The target is a STAS domain-containing protein from Leptospira, represented here by a sequence that may be a single domain of it. Its site combines the exposed edge of a β-strand with a neighboring helical surface, and the binder is a 72-residue minibinder.

Target sequence: MGGLGKMNQAIMIDHESKEIQVNTIRYKLLVIEFTGIVNYETLKGTPSQLSSIFYEMEGILVLDIRKVINLNSEFVRAFTGILHVISERFARYFIITEDQKIYNWIMNYNQLRDVKPVMNFNEIGKSLELDSLIQQFEF

Starting binder sequence: MKVSSKRFKVKLIDKNGNVLEITFYEPLVSDSDDDDEVDREFKKFYKSLKKFISKLAKLYGSSNLKVFFEVE

Predicted structure:
């Protein structure tokens, strides 16, 4: 696929849910999926530019890294830049990962913001369900 | 109601041939409550995505790397 520099605009088929309903509250999901190799060169400049996407959009941000194949120190170093930028913009977001080491790293990473690693979309719904119950009691 | 599917792929290839694909899923908007609201939400998304791709294309072009964008 390298070298096919072409932009196309078309209506695409939705393959995943972009909304979670907890009781009477609907939550829109802004899903960004990373596939392949994440390192400094493939991400060059991307962390600083991602903020432009989030600046004008509404919803709960979800970063899905389940299809990243280099979940190692190179990934951690490169992906940290994305987390830093996103944490400046969002107080809360989710990262979907099935890798236990990465899950634990995320749990320990964000001393500045609430980021929640989750294994799947159902866990996002569960977390939002808890938040909905808490909000009903905060006055 | 807008016809579905909203996957927008940006493929980034470094000088060593490593490939990163970033897929943006268009946010789901209410089924048919308000056509103007649906149009506004999608315009926000497309504007943001276009800006992101434009900035990446400039950065990668200056470093002799490959960037391309796909809509599925």
């Amino acid at each position: 696929m390298g070298g096919l520099g072409k932009m196309n605009q078309a209506i695409m088929i939705d393959h995943e849910s972009k909304e979670i309903q907890v009781n009477t509250i609907r939550y829109k999901l802004l899903v960004i999926e990373f596939t392949g190799i994440v390192n400094y060169e493939t991400l060059k400049g991307t962390p600083s530019q991602l903020s432009s996407i989030f600046y004008e959009m509404e919803g709960i941000l979800v970063l899905d890294i389940r299809k990243v194949i280099n979940l190692n120190s190179e990934f951690v170093r490169a992906f940290t830049g994305i987390l830093h930028v996103i944490s400046e913009r969002f107080a809360r977001y989710f990262i979907i990962t099935e890798d236990q080491k990465i899950y634990n790293w995320i749990m320990n990473y964000n001393q500045l913001r609430d980021v929640k690693p989750v294994m799947n979309f159902n866990e996002i719904g569960k977390s939002l369900e808890l938040d909905s119950l808490i909000q009903q009691f905060e006055f | 109601m807008k016809v579905s599917s909203k996957r927008f792929k940006v493929k980034l290839i470094d000088k060593n041939g490593n490939v990163l694909e970033i897929t943006f899923y268009e946010p789901l908007v209410s089924d048919s409550d308000d056509d103007d609201e649906v149009d506004r939400e999608f315009k926000k998304f497309y504007k943001s995505l276009k800006k992101f791709i434009s900035k990446l294309a400039k950065l990668y072009g200056s470093s002799n790397l490959k960037v391309f964008f796909e809509v599925e």

The structures and binding outcomes described here are all predictions, with no experimental measurements behind them.

At the start, the binder's third strand pairs with the target's edge: binder Val19, Glu21, Thr23 and Tyr25 form backbone hydrogen bonds with target Ile37, Thr35, Glu33 and Val31, respectively. The binder's helix lies against the target surface between Glu41 and Met57. Every mutation is in the binder, and each design is made from and compared with the reference, the best design so far, which is initially the starting binder.

The first design carries F24W and K66I, and it underperforms badly in silico. No reliable complex is predicted. In the reference, binder Phe24 rests on target Ile32, Leu50 and Ile53, while Lys66 has no lasting contact. The larger indole may fit this hydrophobic patch poorly, though the two mutations cannot be judged separately.

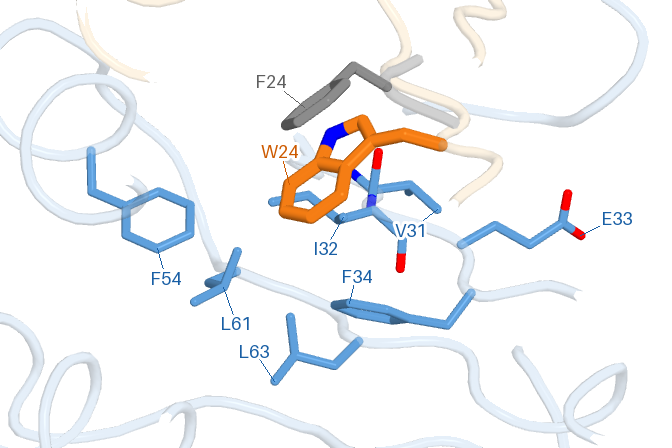
F24W is overlaid on the reference pose near target Ile32, Glu33 and Phe34, with the old side chain gray, the new one orange and target residues blue. Dashes in these pictures mark polar contacts in a single prediction; the discussion ignores those that don't recur across predictions.

L12Y with F52H is computed to be strongly unfavorable. Binder Phe52 normally lies against target Thr46, Gln49, Leu50 and Ile53, and binder Leu12 only grazes target Thr42 and Thr46. The variant has no dependable pose, perhaps because histidine brings polar nitrogens to a largely nonpolar contact, or because tyrosine crowds its edge.

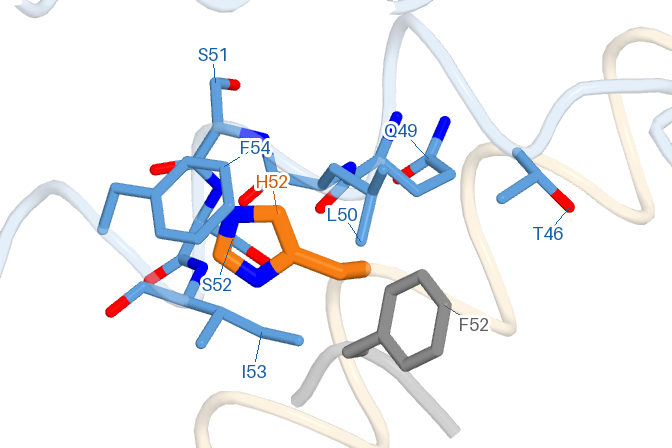
F52H is overlaid on the reference pose beside target Thr46, Gln49, Leu50 and Ile53.

A design combining R7E, E21K, F52L and I53T is expected to be a much weaker binder. Its placement on the target is uncertain. Leucine keeps binder position 52 hydrophobic but lacks the broad ring, and E21K reverses a charge on the pairing strand. Binder Arg7 and Ile53 have no stable target contacts, although replacing them could affect the fold.

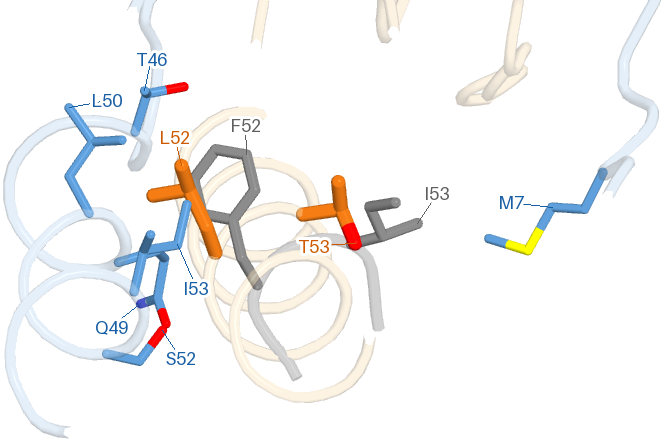
F52L and I53T are overlaid on the reference pose near target Gln49, Leu50 and Ile53.

Together, L20E and I22M are predicted to impair binding severely. Binder Leu20 nestles among target Phe34, Ile37, Val38, Thr42 and Leu43, and binder Ile22 also touches target Phe34. The cost of burying a carboxylate in this cluster could explain why no clear pose remains, though methionine may contribute.

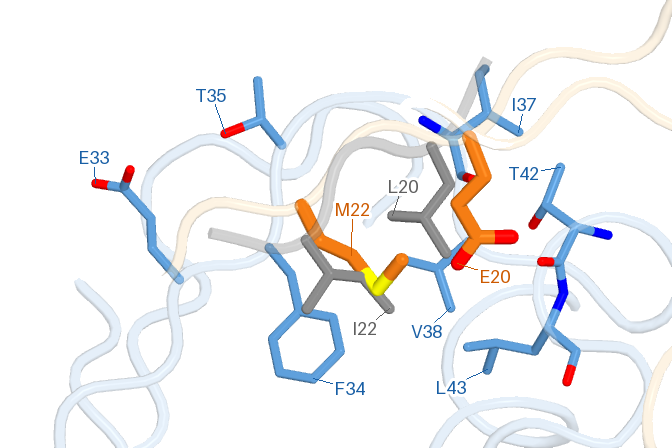
L20E and I22M are overlaid on the reference pose near target Phe34, Ile37, Val38 and Leu43.

The pair D14K and S63K is predicted to be very harmful. Binder Asp14 sits against target Glu41 and Thr42, and binder Ser63 brushes target Lys44. Lysine might seem to suit the nearby glutamate, while the other new lysine might repel Lys44. With no trustworthy pose, neither effect can be established.

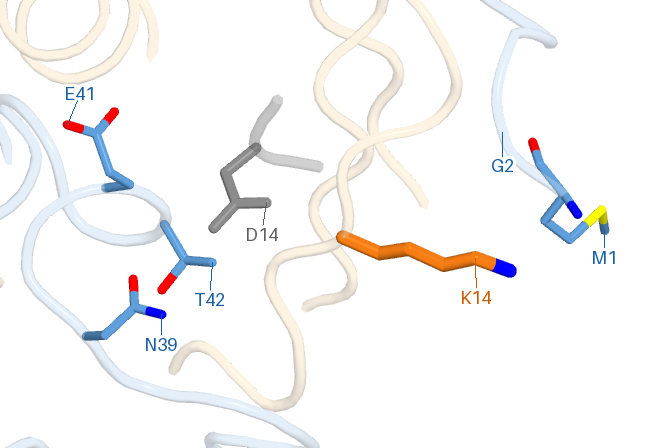
D14K is overlaid on the reference pose beside target Asn39, Glu41 and Thr42.

With R7H and I22D, the binder falls far below the reference in silico. It no longer docks convincingly. Binder Arg7 has no regular partner on the target, whereas Ile22 meets target Phe34. Aspartate probably suits that aromatic neighbor poorly, and it is also a weak strand former.

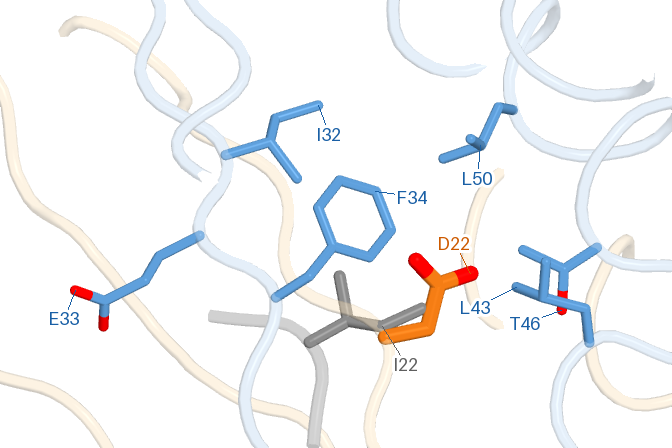
I22D is overlaid on the reference pose near target Ile32, Phe34 and Leu43.

F8S, V19H, F69M and V71I make a design expected to bind far more weakly. Of these binder residues, only Val19 consistently engages the target, through its backbone bond to target Ile37. The contacts do not explain the loss of a defined pose; removing aromatic side chains may disturb the binder's own core.

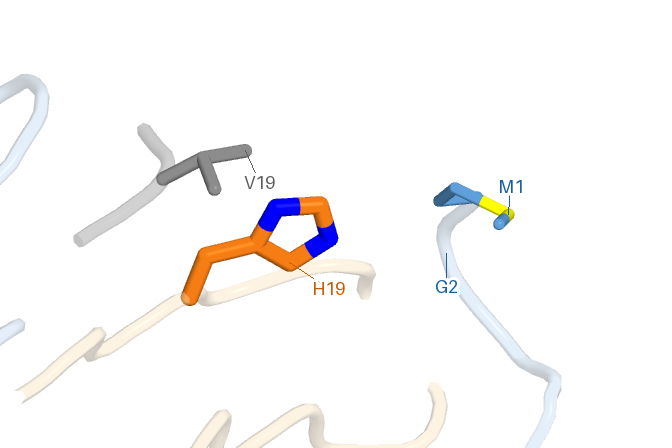
V19H is overlaid on the reference pose near target Met1 and Gly2.

The combination of R7H, E41D, K44D and F68Y is computed to be highly unfavorable. No credible complex emerges. In the reference, binder Glu41 is close to the like-charged target Glu58, and binder Lys44 skims target Glu56 and Glu58; Arg7 and Phe68 have no persistent contacts. An extra acid could increase repulsion, and aspartates may also weaken the helix.

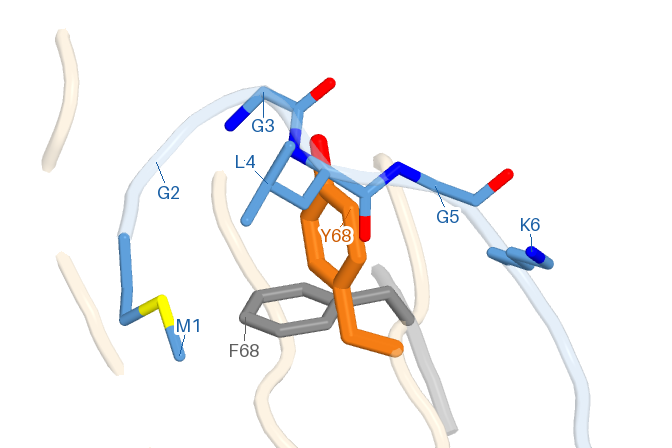
F68Y is overlaid on the reference pose near target Met1 through Lys6.

E21Q and F52V are jointly predicted to do great harm to binding. Glutamine can in principle preserve the backbone bond from binder position 21 to target Thr35. Valine, however, is much shorter than phenylalanine and less comfortable in a helix. Reduced coverage of target Leu50 and Ile53 is a plausible reason the pose becomes unreliable.

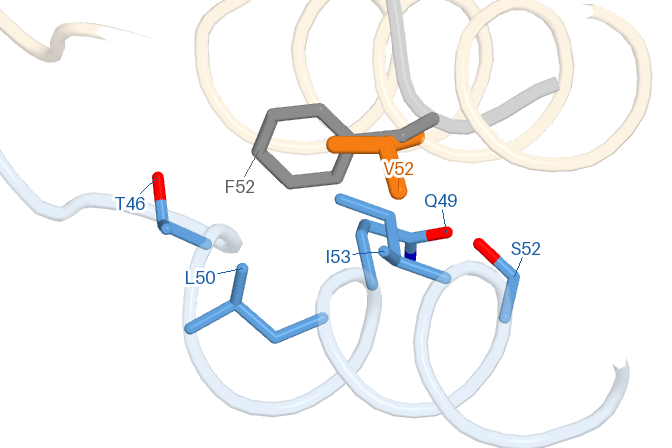
F52V is overlaid on the reference pose beside target Gln49, Leu50 and Ile53.

The design with R7Y and I13E underperforms by a wide margin in silico. Neither original binder residue holds a steady contact with the target, so the interface offers no explanation for the uncertain docking. Glutamate may destabilize the binder's second strand, but this is conjecture.

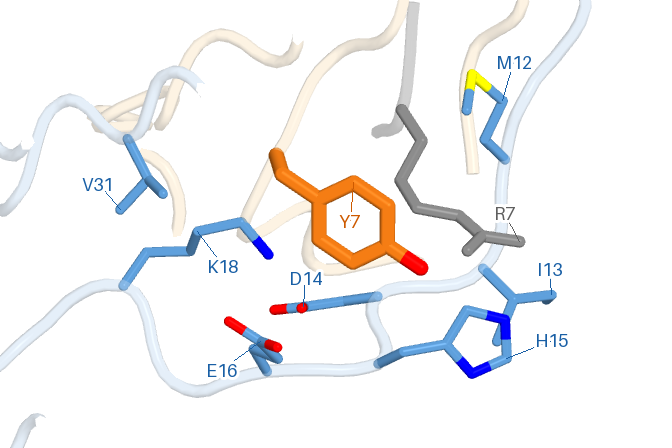
R7Y is overlaid on the reference pose near target Asp14, His15, Glu16 and Lys18.

Introducing T23E and S63K is predicted to impair binding greatly. Binder Thr23 pairs through its backbone with target Glu33, so the mutation exchanges a good strand former for an acid facing another acid. That may be why no firm pose is found, but S63K also appears in an earlier design with the same outcome.

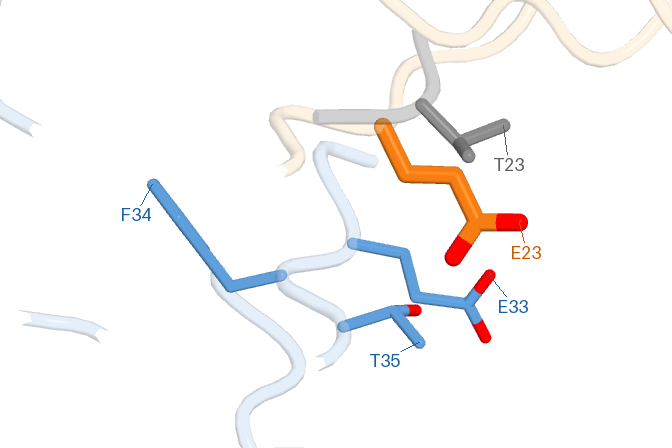
T23E is overlaid on the reference pose beside target Glu33, Phe34 and Thr35.

A much weaker binder is expected from L12F, L49R, F52I and K66N. The complex is again poorly defined. Binder Leu49 lightly touches target Ile53, so arginine could bring charge to the hydrophobic patch just as the neighboring Phe52 ring is removed. The changes at peripheral Leu12 and noncontacting Lys66 further cloud the attribution.

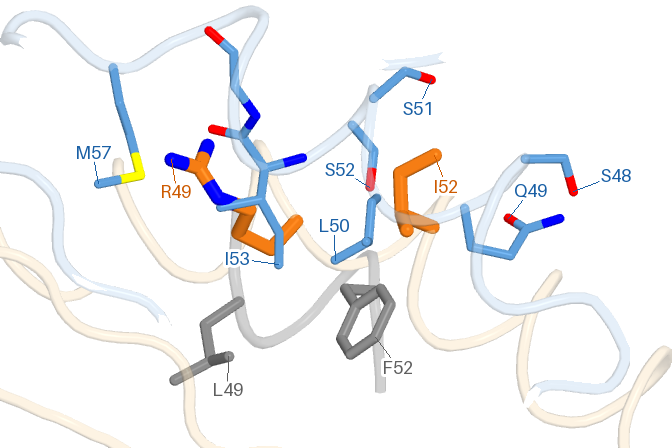
F52I and L49R are overlaid on the reference pose near target Leu50, Ile53 and Met57.

With P27I and V29I, the design far outperforms the reference in silico. Previously, binder Pro27 only skirts target Lys18 and Leu29, and binder Val29 has no stable contact. Now Ile27 forms a backbone hydrogen bond with target Leu29 and touches target Phe137, while Ile29 bonds to the backbone of target Arg26 and Tyr27 and rests against Tyr27. Proline has no amide hydrogen to donate, so its replacement plausibly lets the strand pairing continue, although the mutations are not tested apart.

The pose also shifts. Binder Leu28 reaches target Ile25 and Lys28, binder Met1 meets target Arg26, and binder Glu41 moves clear of target Glu58. Binder Tyr25 and Ser48 lose their contacts with target Lys18 and Ile53, respectively. This design becomes the reference.

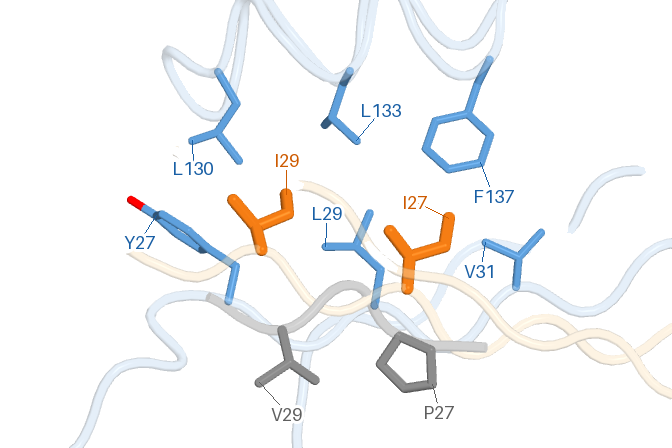
P27I and V29I are shown with the two binders overlaid, near target Tyr27, Leu29, Val31 and Phe137.

Adding K6G, D31T, D36E and S48N is predicted to be helpful. Binder Asp31 forms a salt bridge with target Arg26; Thr31 gives this up, keeps the backbone pairing with target Thr24 and adds a hydrogen bond to that residue's backbone. Binder Asn48 bonds to the backbone of target Glu56, a residue that Ser48 also hydrogen-bonds, and stays against target Met57. Binder positions 6 and 36 remain without steady contacts.

As the pose adjusts, binder Ser32 meets target Thr24, and binder Tyr60 gains hydrogen bonds to target Thr46 and the Leu43 backbone, while binder Met1 leaves target Arg26. The new polar contacts may outweigh the lost salt bridge, but no single mutation can be credited. All four carry forward into the new reference.

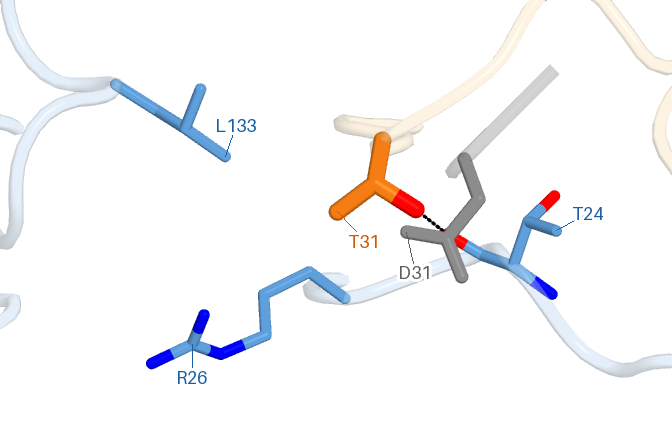
D31T is shown with target Thr24, Arg26 and Leu133.

G6Q, D14H, F52T and F69M are together computed to be unfavorable. Binder Thr52 touches only target Ile53, whereas Phe52 also covers Gln49 and Leu50. Binder His14 retains target Glu41 but loses Thr42, and positions 6 and 69 still lack lasting contacts. Elsewhere, binder Leu20 loses target Ile37 and Val38, and binder Ser32 leaves target Thr24. New contacts from the binder's N-terminus to target Arg26 and Leu133 apparently do not compensate. A pose survives without the ring, perhaps supported by the longer strand pairing, but the reference is kept.

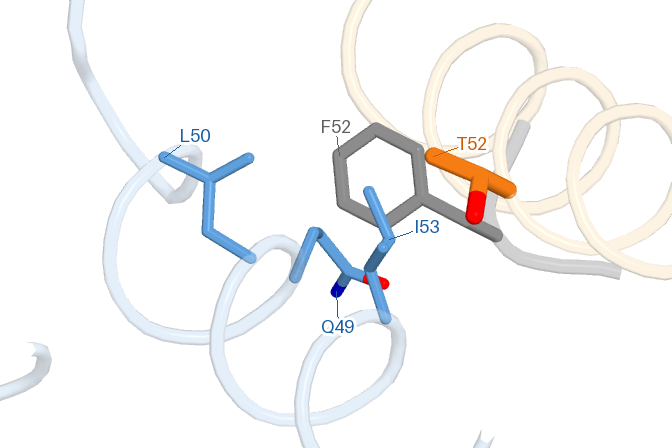
F52T is shown beside target Gln49, Leu50 and Ile53.

F45H combined with S63K is expected to yield a far weaker binder. In the reference, binder Phe45 lies on target Leu30 and Met57, and Ser63 has no regular contact. A polar imidazole may serve these nonpolar partners poorly. Yet every design containing S63K so far lacks a reliable pose, as this one does, so histidine cannot take the blame alone.

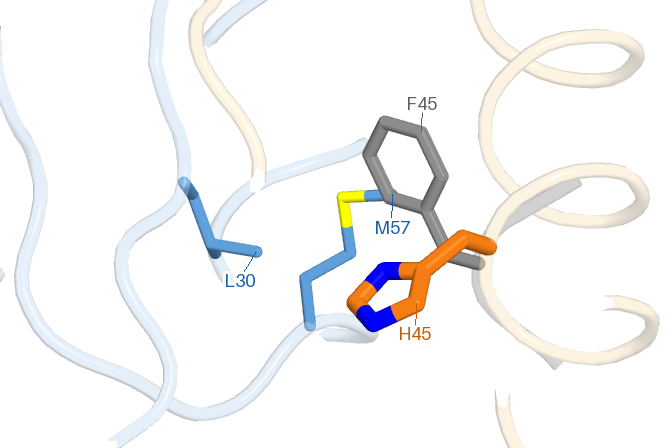
F45H is overlaid on the reference pose beside target Leu30 and Met57.

The mutations F24Y and K43M are predicted to be severely harmful. The binder adopts a different pose, in which Tyr24 merely grazes target Arg113 instead of resting on target Ile32 and Leu50 as Phe24 does. Binder position 43 has no stable contact either way. Together with the tryptophan design, this suggests little tolerance for added bulk or polarity at position 24, though neither substitution is isolated.

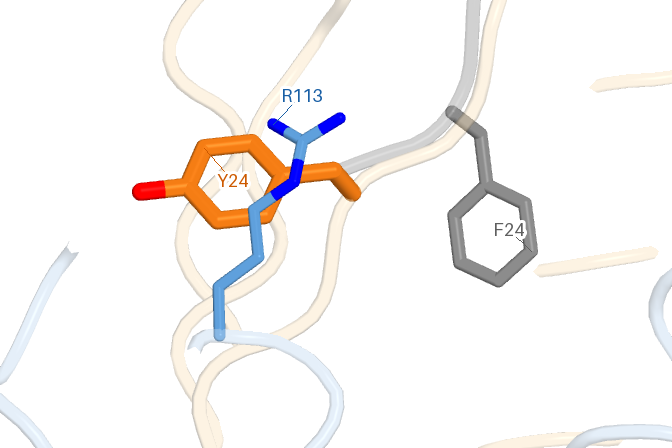
F24Y is shown with the two binders overlaid, near target Arg113.

A design bearing T23G, S30L, T31I and E37Y performs far worse in silico. It has no convincing pose. In the reference, binder Ser30, Thr31 and Glu37 gather around target Thr24, with Thr31 and Glu37 hydrogen-bonding to it and Glu37 also touching target Asn23 and Ile25. Bulkier, less polar replacements probably disrupt this arrangement, while glycine may loosen the strand opposite target Glu33.

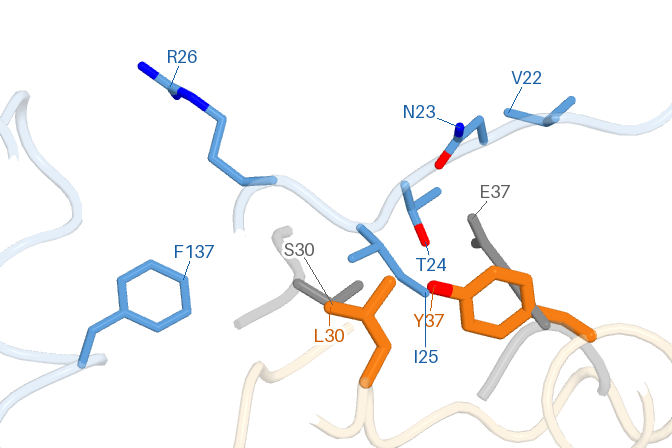
E37Y and S30L are overlaid on the reference pose near target Asn23, Thr24, Ile25 and Arg26.

The best design overall carries K6G, P27I, V29I, D31T, D36E and S48N. It is predicted to bind far better than the starting binder, with a confidently modelled interface.

Final binder sequence: MKVSSGRFKVKLIDKNGNVLEITFYEILISTSDDDEEVDREFKKFYKNLKKFISKLAKLYGSSNLKVFFEVE

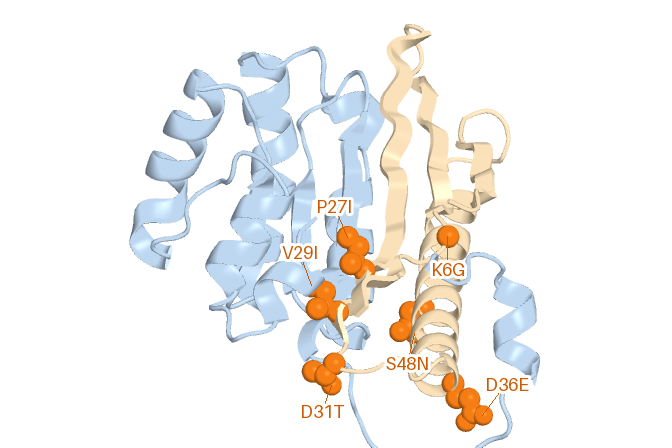
The final complex shows the target in pale blue and the binder in pale orange, with side chains that differ from the start as orange spheres.

For this target, the predictions favor a long strand pairing, from binder Val19 opposite target Ile37 to binder Thr31 opposite target Thr24. Isoleucines at binder positions 27 and 29 sustain it while packing, respectively, on target Leu29, Val31 and Phe121 and on target Tyr27 and Phe137. They also favor hydrophobic side chains alongside it: binder Leu20 and Ile22 at target Phe34, and phenylalanines at binder positions 24, 45 and 52 over target Ile32, Leu30, Met57, Leu50 and Ile53.

At the margins, the favored design uses polar groups. Binder Thr31 and Glu37 engage target Thr24, binder Asn48 and Lys51 engage target Glu56, binder Glu41 forms a salt bridge with target Lys28, and binder Tyr60 bonds to target Thr46 and the nearby backbone. The predictions argue against proline or glycine in the pairing strand, charge in the hydrophobic patches, larger rings at binder position 24, smaller side chains at 52 and possibly lysine at 63. Because the mutations always come in groups, each of these preferences remains an inference.